Researcher: The target is the transcriptional regulator HTH-type FeoC domain-containing protein from Chitinibacteraceae.

Target sequence: MGLIELRDYLRDKGEVAAADIARHFGVQMSAVDQLAGEWVKRGKLAQSLPGGSCSKNGSGCSGCCSSPTGSFYRWLG

Starting antibody Fv: VH: EVQLVESGGGLVQPGGSLRLSCAASGFTLRDYAIHWVRKAPGKGLEWVARIYSHMDDPRYADSVKGRFTISADTSKNTAYLQMNSLRAEDTAVYYCSRAEDDEGQRFAYWGQGTLVTVSS VL: DIQMTQSPSSLSASVGDRVTITCRASQDIDDELAWYQEKPGKAPKLLIYSASSLASGVPSRFSGSRSGTDFTLTISSLQPEDFATYYCQQGDWLPFTFGQGTKVEIK

All structures and outcomes here are computed, and none comes from a binding measurement.

With heavy (H:) and light (L:) chains each numbered sequentially, what comes of tryptophan in place of H:Tyr52 and glutamate in place of H:Asp101?

Modeller: The pair is predicted to be very harmful. In the starting design, H:Tyr52 in CDR-H2 lies against target Ala46, Arg74 and Leu76 and hydrogen-bonds to Arg74, while H:Asp101 in CDR-H3 forms a salt bridge with that arginine. The variant has no reliable binding pose, perhaps because both partners of Arg74 grow at once.

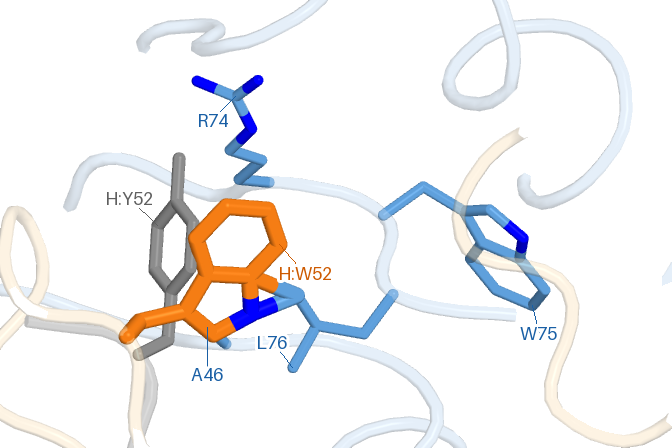
Tryptophan in place of H:Tyr52 near target Ala46, Arg74 and Leu76, with the old side chain gray, the new one orange and the target blue. These views use one predicted model apiece and draw its polar contacts as dashes; the text follows the consensus of the predictions, so the two can differ.

Researcher: What about leucine in place of H:Gly104, arginine in place of H:Gln105 and glycine in place of L:Asp92?

Modeller: The calculation strongly disfavors them. H:Gln105 normally hydrogen-bonds to the backbone of target Gly43 and Gly77, and L:Asp92 pairs with target Arg42. No dependable pose emerges, though added bulk and positive charge near target Lys44 could be the trouble. The starting design remains the current lead.

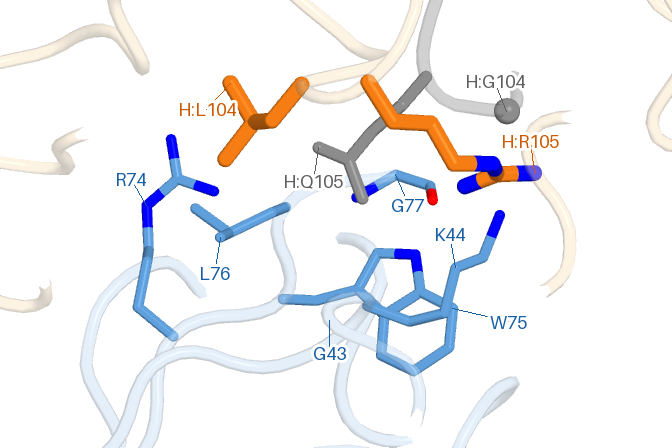
Leucine in place of H:Gly104 and arginine in place of H:Gln105, laid onto the earlier pose near target Gly43, Lys44 and Gly77.

Researcher: And glycine in place of H:Asp102, methionine in place of L:Asp92 and glutamate in place of L:Trp93?

Modeller: The modelled interface improves greatly, making this the current lead. In CDR-L3, the salt bridge to target Arg42 passes from position 92 to L:Glu93, replacing tryptophan's packing on target Lys41 and Arg42. L:Met92 settles against target Trp39, a suitable surface for a flexible, nonpolar side chain. H:Gly102 grazes target Arg11, where the aspartate had no lasting contact. The pose also shifts, and L:Asp30 pairs with target Arg7. The three mutations share the credit.

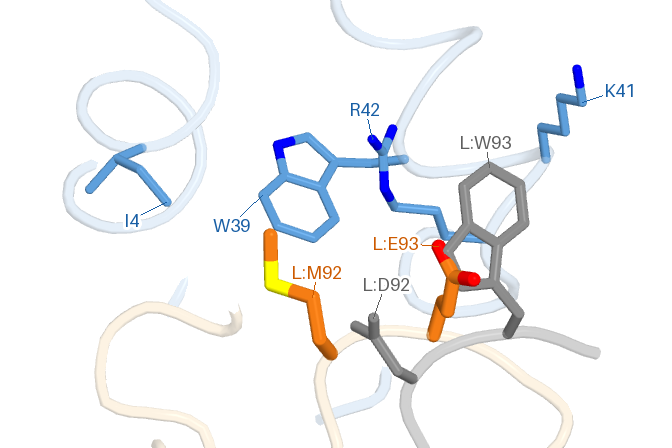
Methionine in place of L:Asp92 and glutamate in place of L:Trp93, with target Trp39, Lys41 and Arg42.

Researcher: How does that lead take glutamate in place of both H:Arg59 and H:Gly102, with glutamine in place of L:Leu94?

Modeller: It is predicted to bind more weakly. H:Arg59 donates hydrogen bonds to the backbone of target Val40 and Lys41, which glutamate cannot do. H:Glu102 only skims target Arg11 and Asp12, and L:Gln94 keeps the main-chain bond to target Arg42. Losing the arginine's bonds seems the likeliest cost.

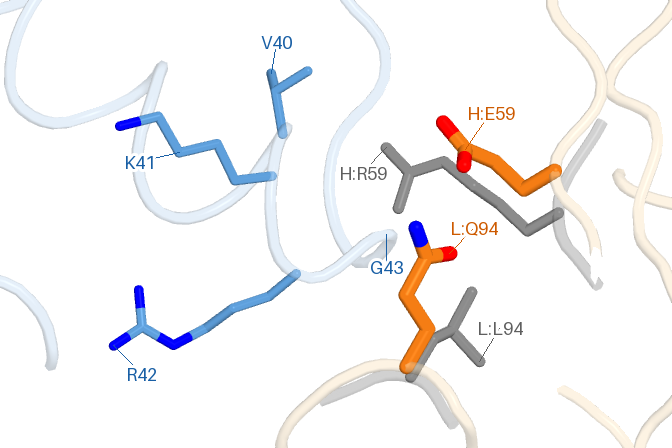
Glutamate in place of H:Arg59 and glutamine in place of L:Leu94, beside target Val40, Lys41, Arg42 and Gly43.

Researcher: Suppose we put proline in place of H:Glu103, glutamate in place of L:Asp31 and threonine in place of L:Ser50.

Modeller: That is predicted to diminish binding. H:Pro103 rests on target Arg11, and L:Glu31 preserves the aspartate's salt bridges to target Arg7 and Arg11. However, neighboring L:Glu32 loses its bridge to Arg11, and L:Thr50 gives up serine's faint contact there. The spacing of the CDR-L1 acids may matter as well as their charge.

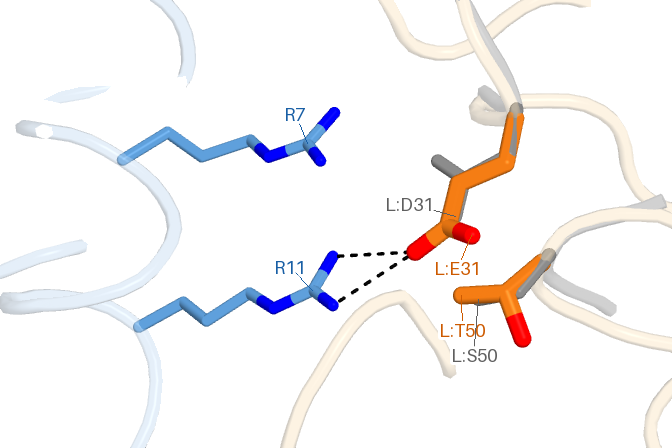
Glutamate in place of L:Asp31 and threonine in place of L:Ser50, with target Arg7 and Arg11.

Researcher: What happens with isoleucine in place of H:Pro58 and tryptophan in place of L:Glu93?

Modeller: The modelled interface deteriorates sharply. Neither residue at H:58 holds a contact with the target. The restored tryptophan lies against target Arg42 but cannot form glutamate's salt bridge, and the pose shifts, with L:Asp31 losing its bridge to target Arg7. This suggests that packing alone is a poor substitute for charge at L:93.

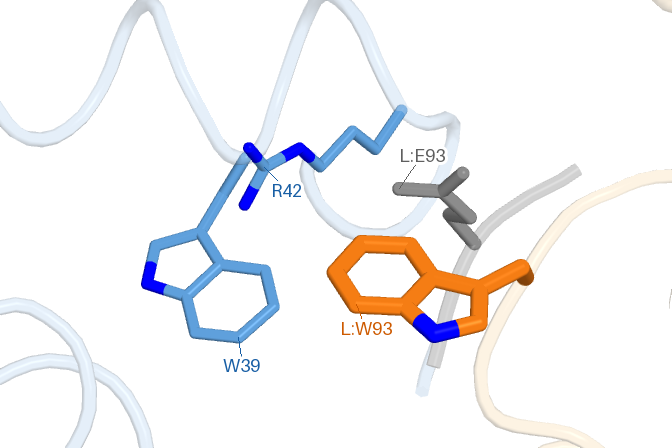
Tryptophan in place of L:Glu93, near target Trp39 and Arg42.

Researcher: How about tryptophan in place of H:Asp31, leucine in place of L:Asp31 and glutamate in place of L:Met92?

Modeller: Together they are predicted to bind much more weakly. L:Leu31 forfeits the salt bridges to target Arg7 and Arg11, and L:Glu32 loses Arg7 too. L:Glu92 abandons target Trp39 to pair with Arg42, while H:Trp31, like the aspartate, hardly reaches target Arg74. The new bridge apparently cannot make up for those losses.

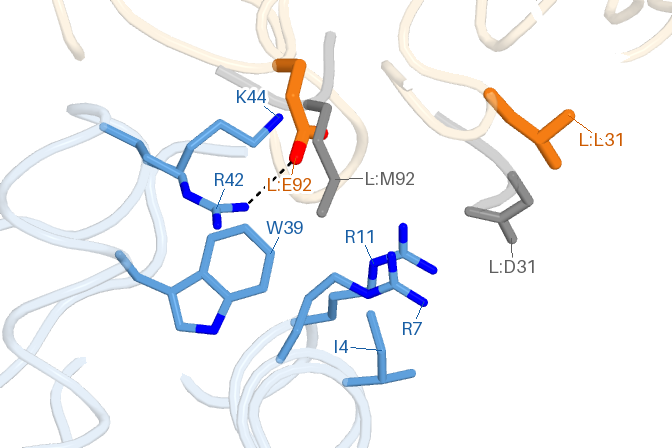
Leucine in place of L:Asp31 and glutamate in place of L:Met92, with target Arg7, Arg11, Trp39 and Arg42.

Researcher: What does tryptophan in place of H:Tyr52 do alongside glutamine in place of H:Glu103?

Modeller: The calculation disfavors this variant. Tryptophan covers the same target residues as tyrosine, Ala46, Arg74 and Leu76, but the hydrogen bond to Arg74 disappears. H:Gln103 gains one to target Asp12. I infer that the tyrosine hydroxyl is worth more than a larger ring.

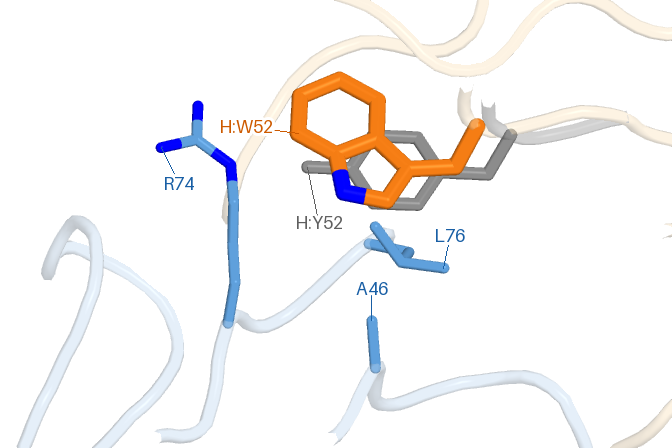
Tryptophan in place of H:Tyr52, against target Ala46, Arg74 and Leu76.

Researcher: And aspartate in place of H:Glu103, lysine in place of L:Leu94 and threonine in place of L:Phe96?

Modeller: These are predicted to be severely harmful. In the current lead, H:Glu103 only brushes target Arg11, L:Leu94 sits against target Gly43, and L:Phe96 supports target Lys44. The variant finds no trustworthy pose. Removing the ring and adding a positive charge beside this basic stretch are both plausible causes.

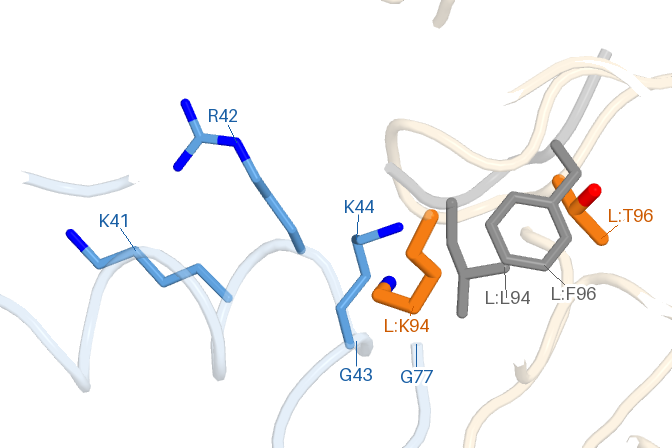
Lysine in place of L:Leu94 and threonine in place of L:Phe96, near target Arg42, Gly43 and Lys44.

Researcher: What about arginine in place of H:Tyr52 with leucine in place of L:Phe96?

Modeller: The calculation weighs heavily against them, and again the pose is uncertain. Two aromatic rings go together, one from target Arg74 and one from target Lys44. Such rings suit long, positively charged side chains, whereas a new arginine might repel Arg74.

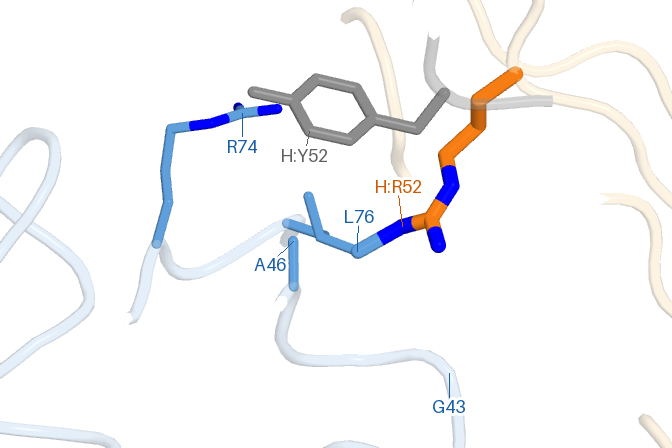
Arginine in place of H:Tyr52, near target Ala46, Arg74 and Leu76.

Researcher: What follows from isoleucine in place of H:Pro58 and asparagine in place of H:Glu103?

Modeller: This pair is predicted to boost binding and becomes the current lead. H:Ile58 makes no stable target contact, and H:Asn103 lightly touches target Asp12 as well as Arg11. Elsewhere, H:His54 gains a hydrogen bond to target Glu15, H:Met55 packs against Glu15 and Gln47, and H:Arg59 loses its bond to target Lys41. Those changes also occur in disfavored variants, so the contacts don't fully explain the gain. Isoleucine's presence here does point to tryptophan as the liability in their earlier pairing.

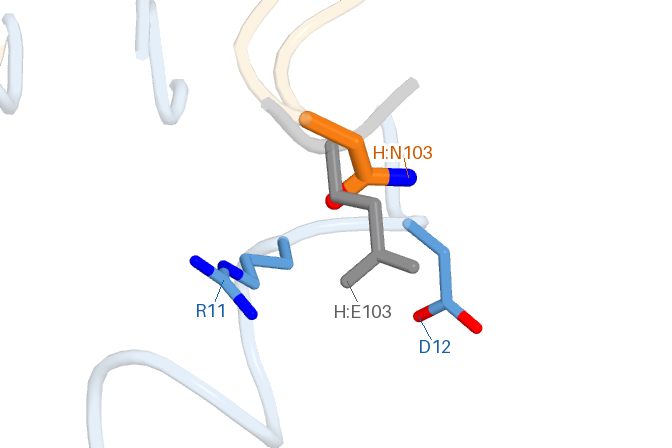
Asparagine in place of H:Glu103, beside target Arg11 and Asp12.

Researcher: From there, what of tyrosine in place of H:Asn103 and tryptophan in place of L:Leu94?

Modeller: The modelled interface deteriorates. H:Tyr103 packs against target Arg11, but L:Asp31 loses its salt bridge to that residue. L:Trp94 retains the backbone bond to target Arg42 without leucine's contact with Gly43. Each larger ring may cost more than it adds.

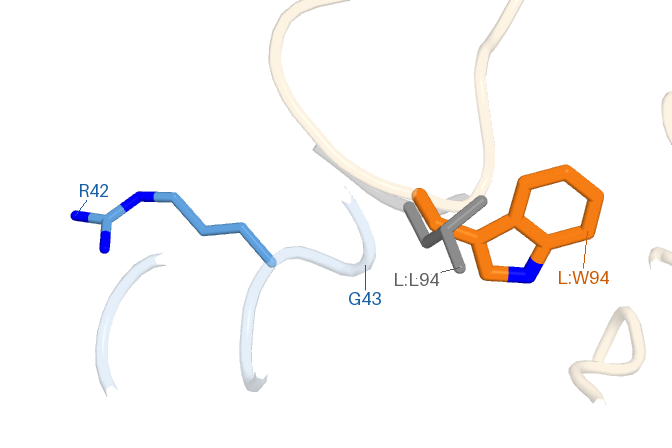
Tryptophan in place of L:Leu94, next to target Arg42 and Gly43.

Researcher: Consider proline in place of H:Arg50, leucine in place of H:Gly102 and glutamine in place of L:Leu94.

Modeller: Predicted binding is far weaker, with no credible pose. In the current lead, H:Arg50 hydrogen-bonds to the backbone of target Gly43, which proline cannot do, and the backbone of H:Gly102 bonds to target Trp75, an approach leucine might obstruct. L:Gln94 allowed a pose earlier, so the heavy-chain mutations look more suspect.

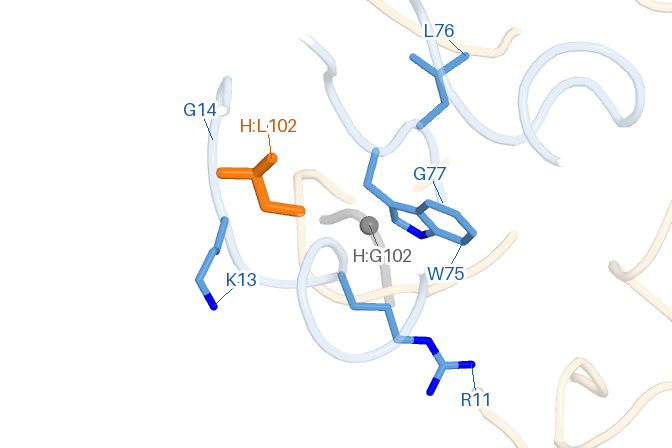
Leucine in place of H:Gly102, near target Arg11, Lys13 and Trp75.

Researcher: And arginine in place of H:Gly102 with tyrosine in place of L:Glu93?

Modeller: The combination is predicted to be harmful. H:Arg102 lies along target Asp12 and Lys13, but glycine's backbone bond to target Trp75 is gone. L:Tyr93 touches target Arg42 without the salt bridge. Both positions trade a specific polar interaction for packing, which probably accounts for the decline.

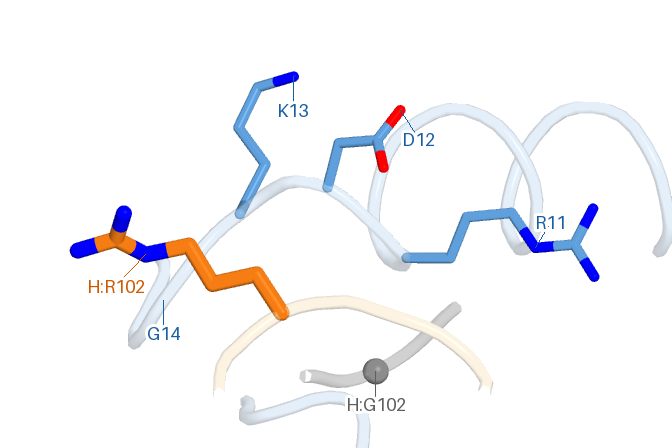
Arginine in place of H:Gly102 near target Arg11, Asp12 and Lys13, with the old binder laid onto the new pose.

Researcher: How do lysine in place of H:Arg106, glutamine in place of L:Glu93 and lysine in place of L:Leu94 fare?

Modeller: They are disfavored by the calculation. H:Lys106 escapes arginine's like-charge encounter with target Lys44 but also loses contact with target Gly77. L:Lys94 keeps the backbone bond to target Arg42 and leaves Gly43. L:Gln93, close to glutamate in shape, still meets Arg42 but forms no salt bridge, again suggesting that the charge matters.

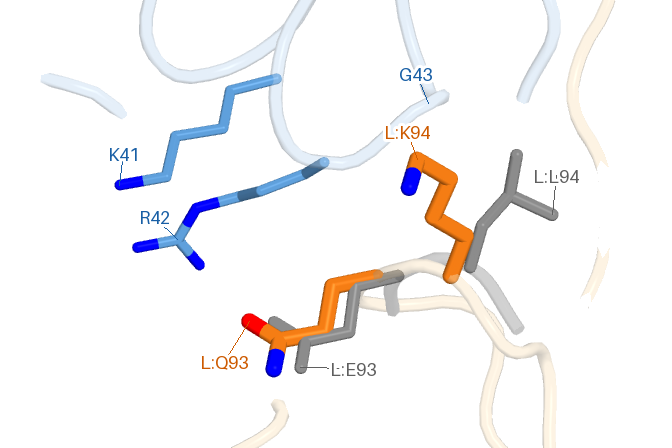
Glutamine in place of L:Glu93 and lysine in place of L:Leu94, with target Lys41, Arg42 and Gly43.

Researcher: What about valine in place of H:Asp101 and tryptophan in place of both L:Glu32 and L:Met92?

Modeller: That is predicted to diminish binding greatly. L:Glu32 bridges target Arg7, Arg11 and Lys44, and tryptophan exchanges all that for packing on Trp39 and Lys44. L:Trp92 contacts target Arg42 instead of Trp39, while L:Asp31 and L:Glu93 lose bridges too. H:Val101 reaches target Leu76, where the aspartate by now has no lasting contact, but this seems little compensation for the broken charge network.

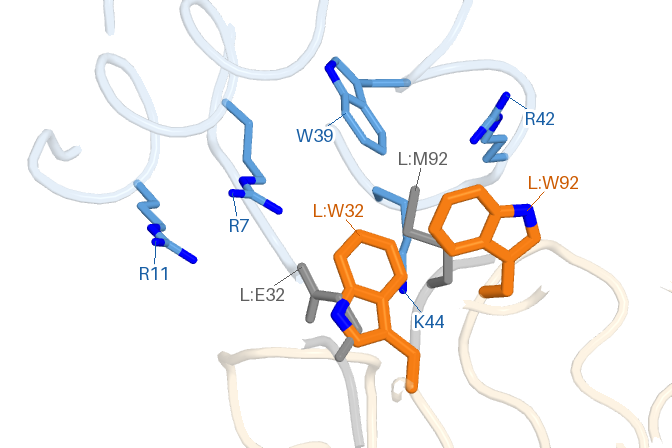
Tryptophan in place of both L:Glu32 and L:Met92, among target Arg7, Arg11, Trp39, Arg42 and Lys44.

Researcher: And isoleucine in place of H:Tyr52, tryptophan in place of H:Gly102 and glutamine in place of L:Glu93?

Modeller: The variant is predicted to bind far more weakly, and its pose is unresolved. It removes the hydroxyl serving target Arg74 and the charge serving target Arg42, and puts bulk where glycine approaches target Trp75. Any of these could contribute.

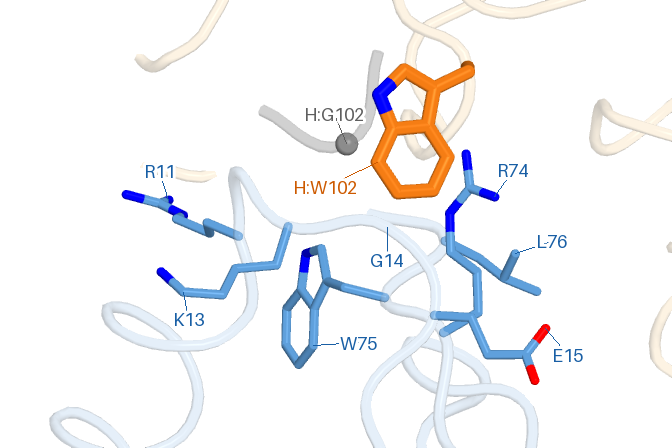
Tryptophan in place of H:Gly102, laid onto the earlier pose near target Arg11, Lys13 and Trp75.

Researcher: Which design comes out best overall?

Modeller: The current lead, which carries H:Ile58, H:Gly102, H:Asn103, L:Met92 and L:Glu93. It has a confidently modelled interface and is predicted to bind much more tightly than the starting design.

Its sequence is: VH: EVQLVESGGGLVQPGGSLRLSCAASGFTLRDYAIHWVRKAPGKGLEWVARIYSHMDDIRYADSVKGRFTISADTSKNTAYLQMNSLRAEDTAVYYCSRAEDGNGQRFAYWGQGTLVTVSS VL: DIQMTQSPSSLSASVGDRVTITCRASQDIDDELAWYQEKPGKAPKLLIYSASSLASGVPSRFSGSRSGTDFTLTISSLQPEDFATYYCQQGMELPFTFGQGTKVEIK

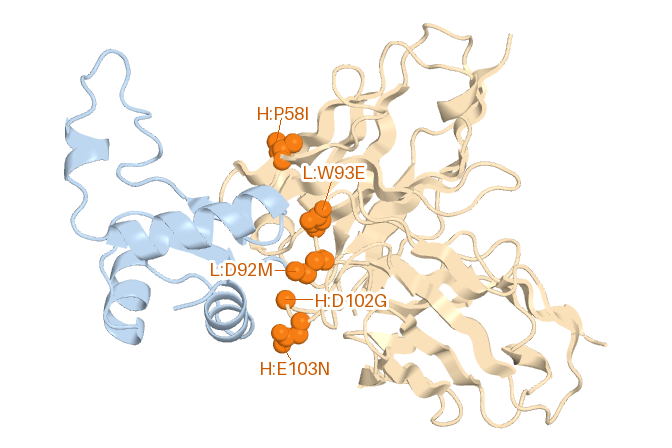
The whole final complex, with the target pale blue, the binder pale orange and side chains that differ from the start as orange spheres.

Researcher: So what does this target want from a binder?

Modeller: The predictions favor acids facing its basic residues: L:Asp30, L:Asp31 and L:Glu32 for target Arg7, Arg11 and Lys44, and L:Glu93 for target Arg42. Nonpolar side chains complete that area, with L:Met92 on target Trp39, L:Leu94 on Gly43 and L:Phe96 on Lys44.

Along the target's strands, they favor H:Tyr52, offering Arg74 both a ring and a hydroxyl, beside the broad packing of H:Met55. H:Arg50 and H:Arg59 supply hydrogen bonds to the target backbone, and the smallness of H:Gly102 appears to help it reach target Trp75.

They discourage trading the light-chain acids for neutral or bulky residues, replacing H:Tyr52 or L:Phe96, and enlarging H:Gly102. Since every variant combines mutations, each of these single-position preferences is an inference.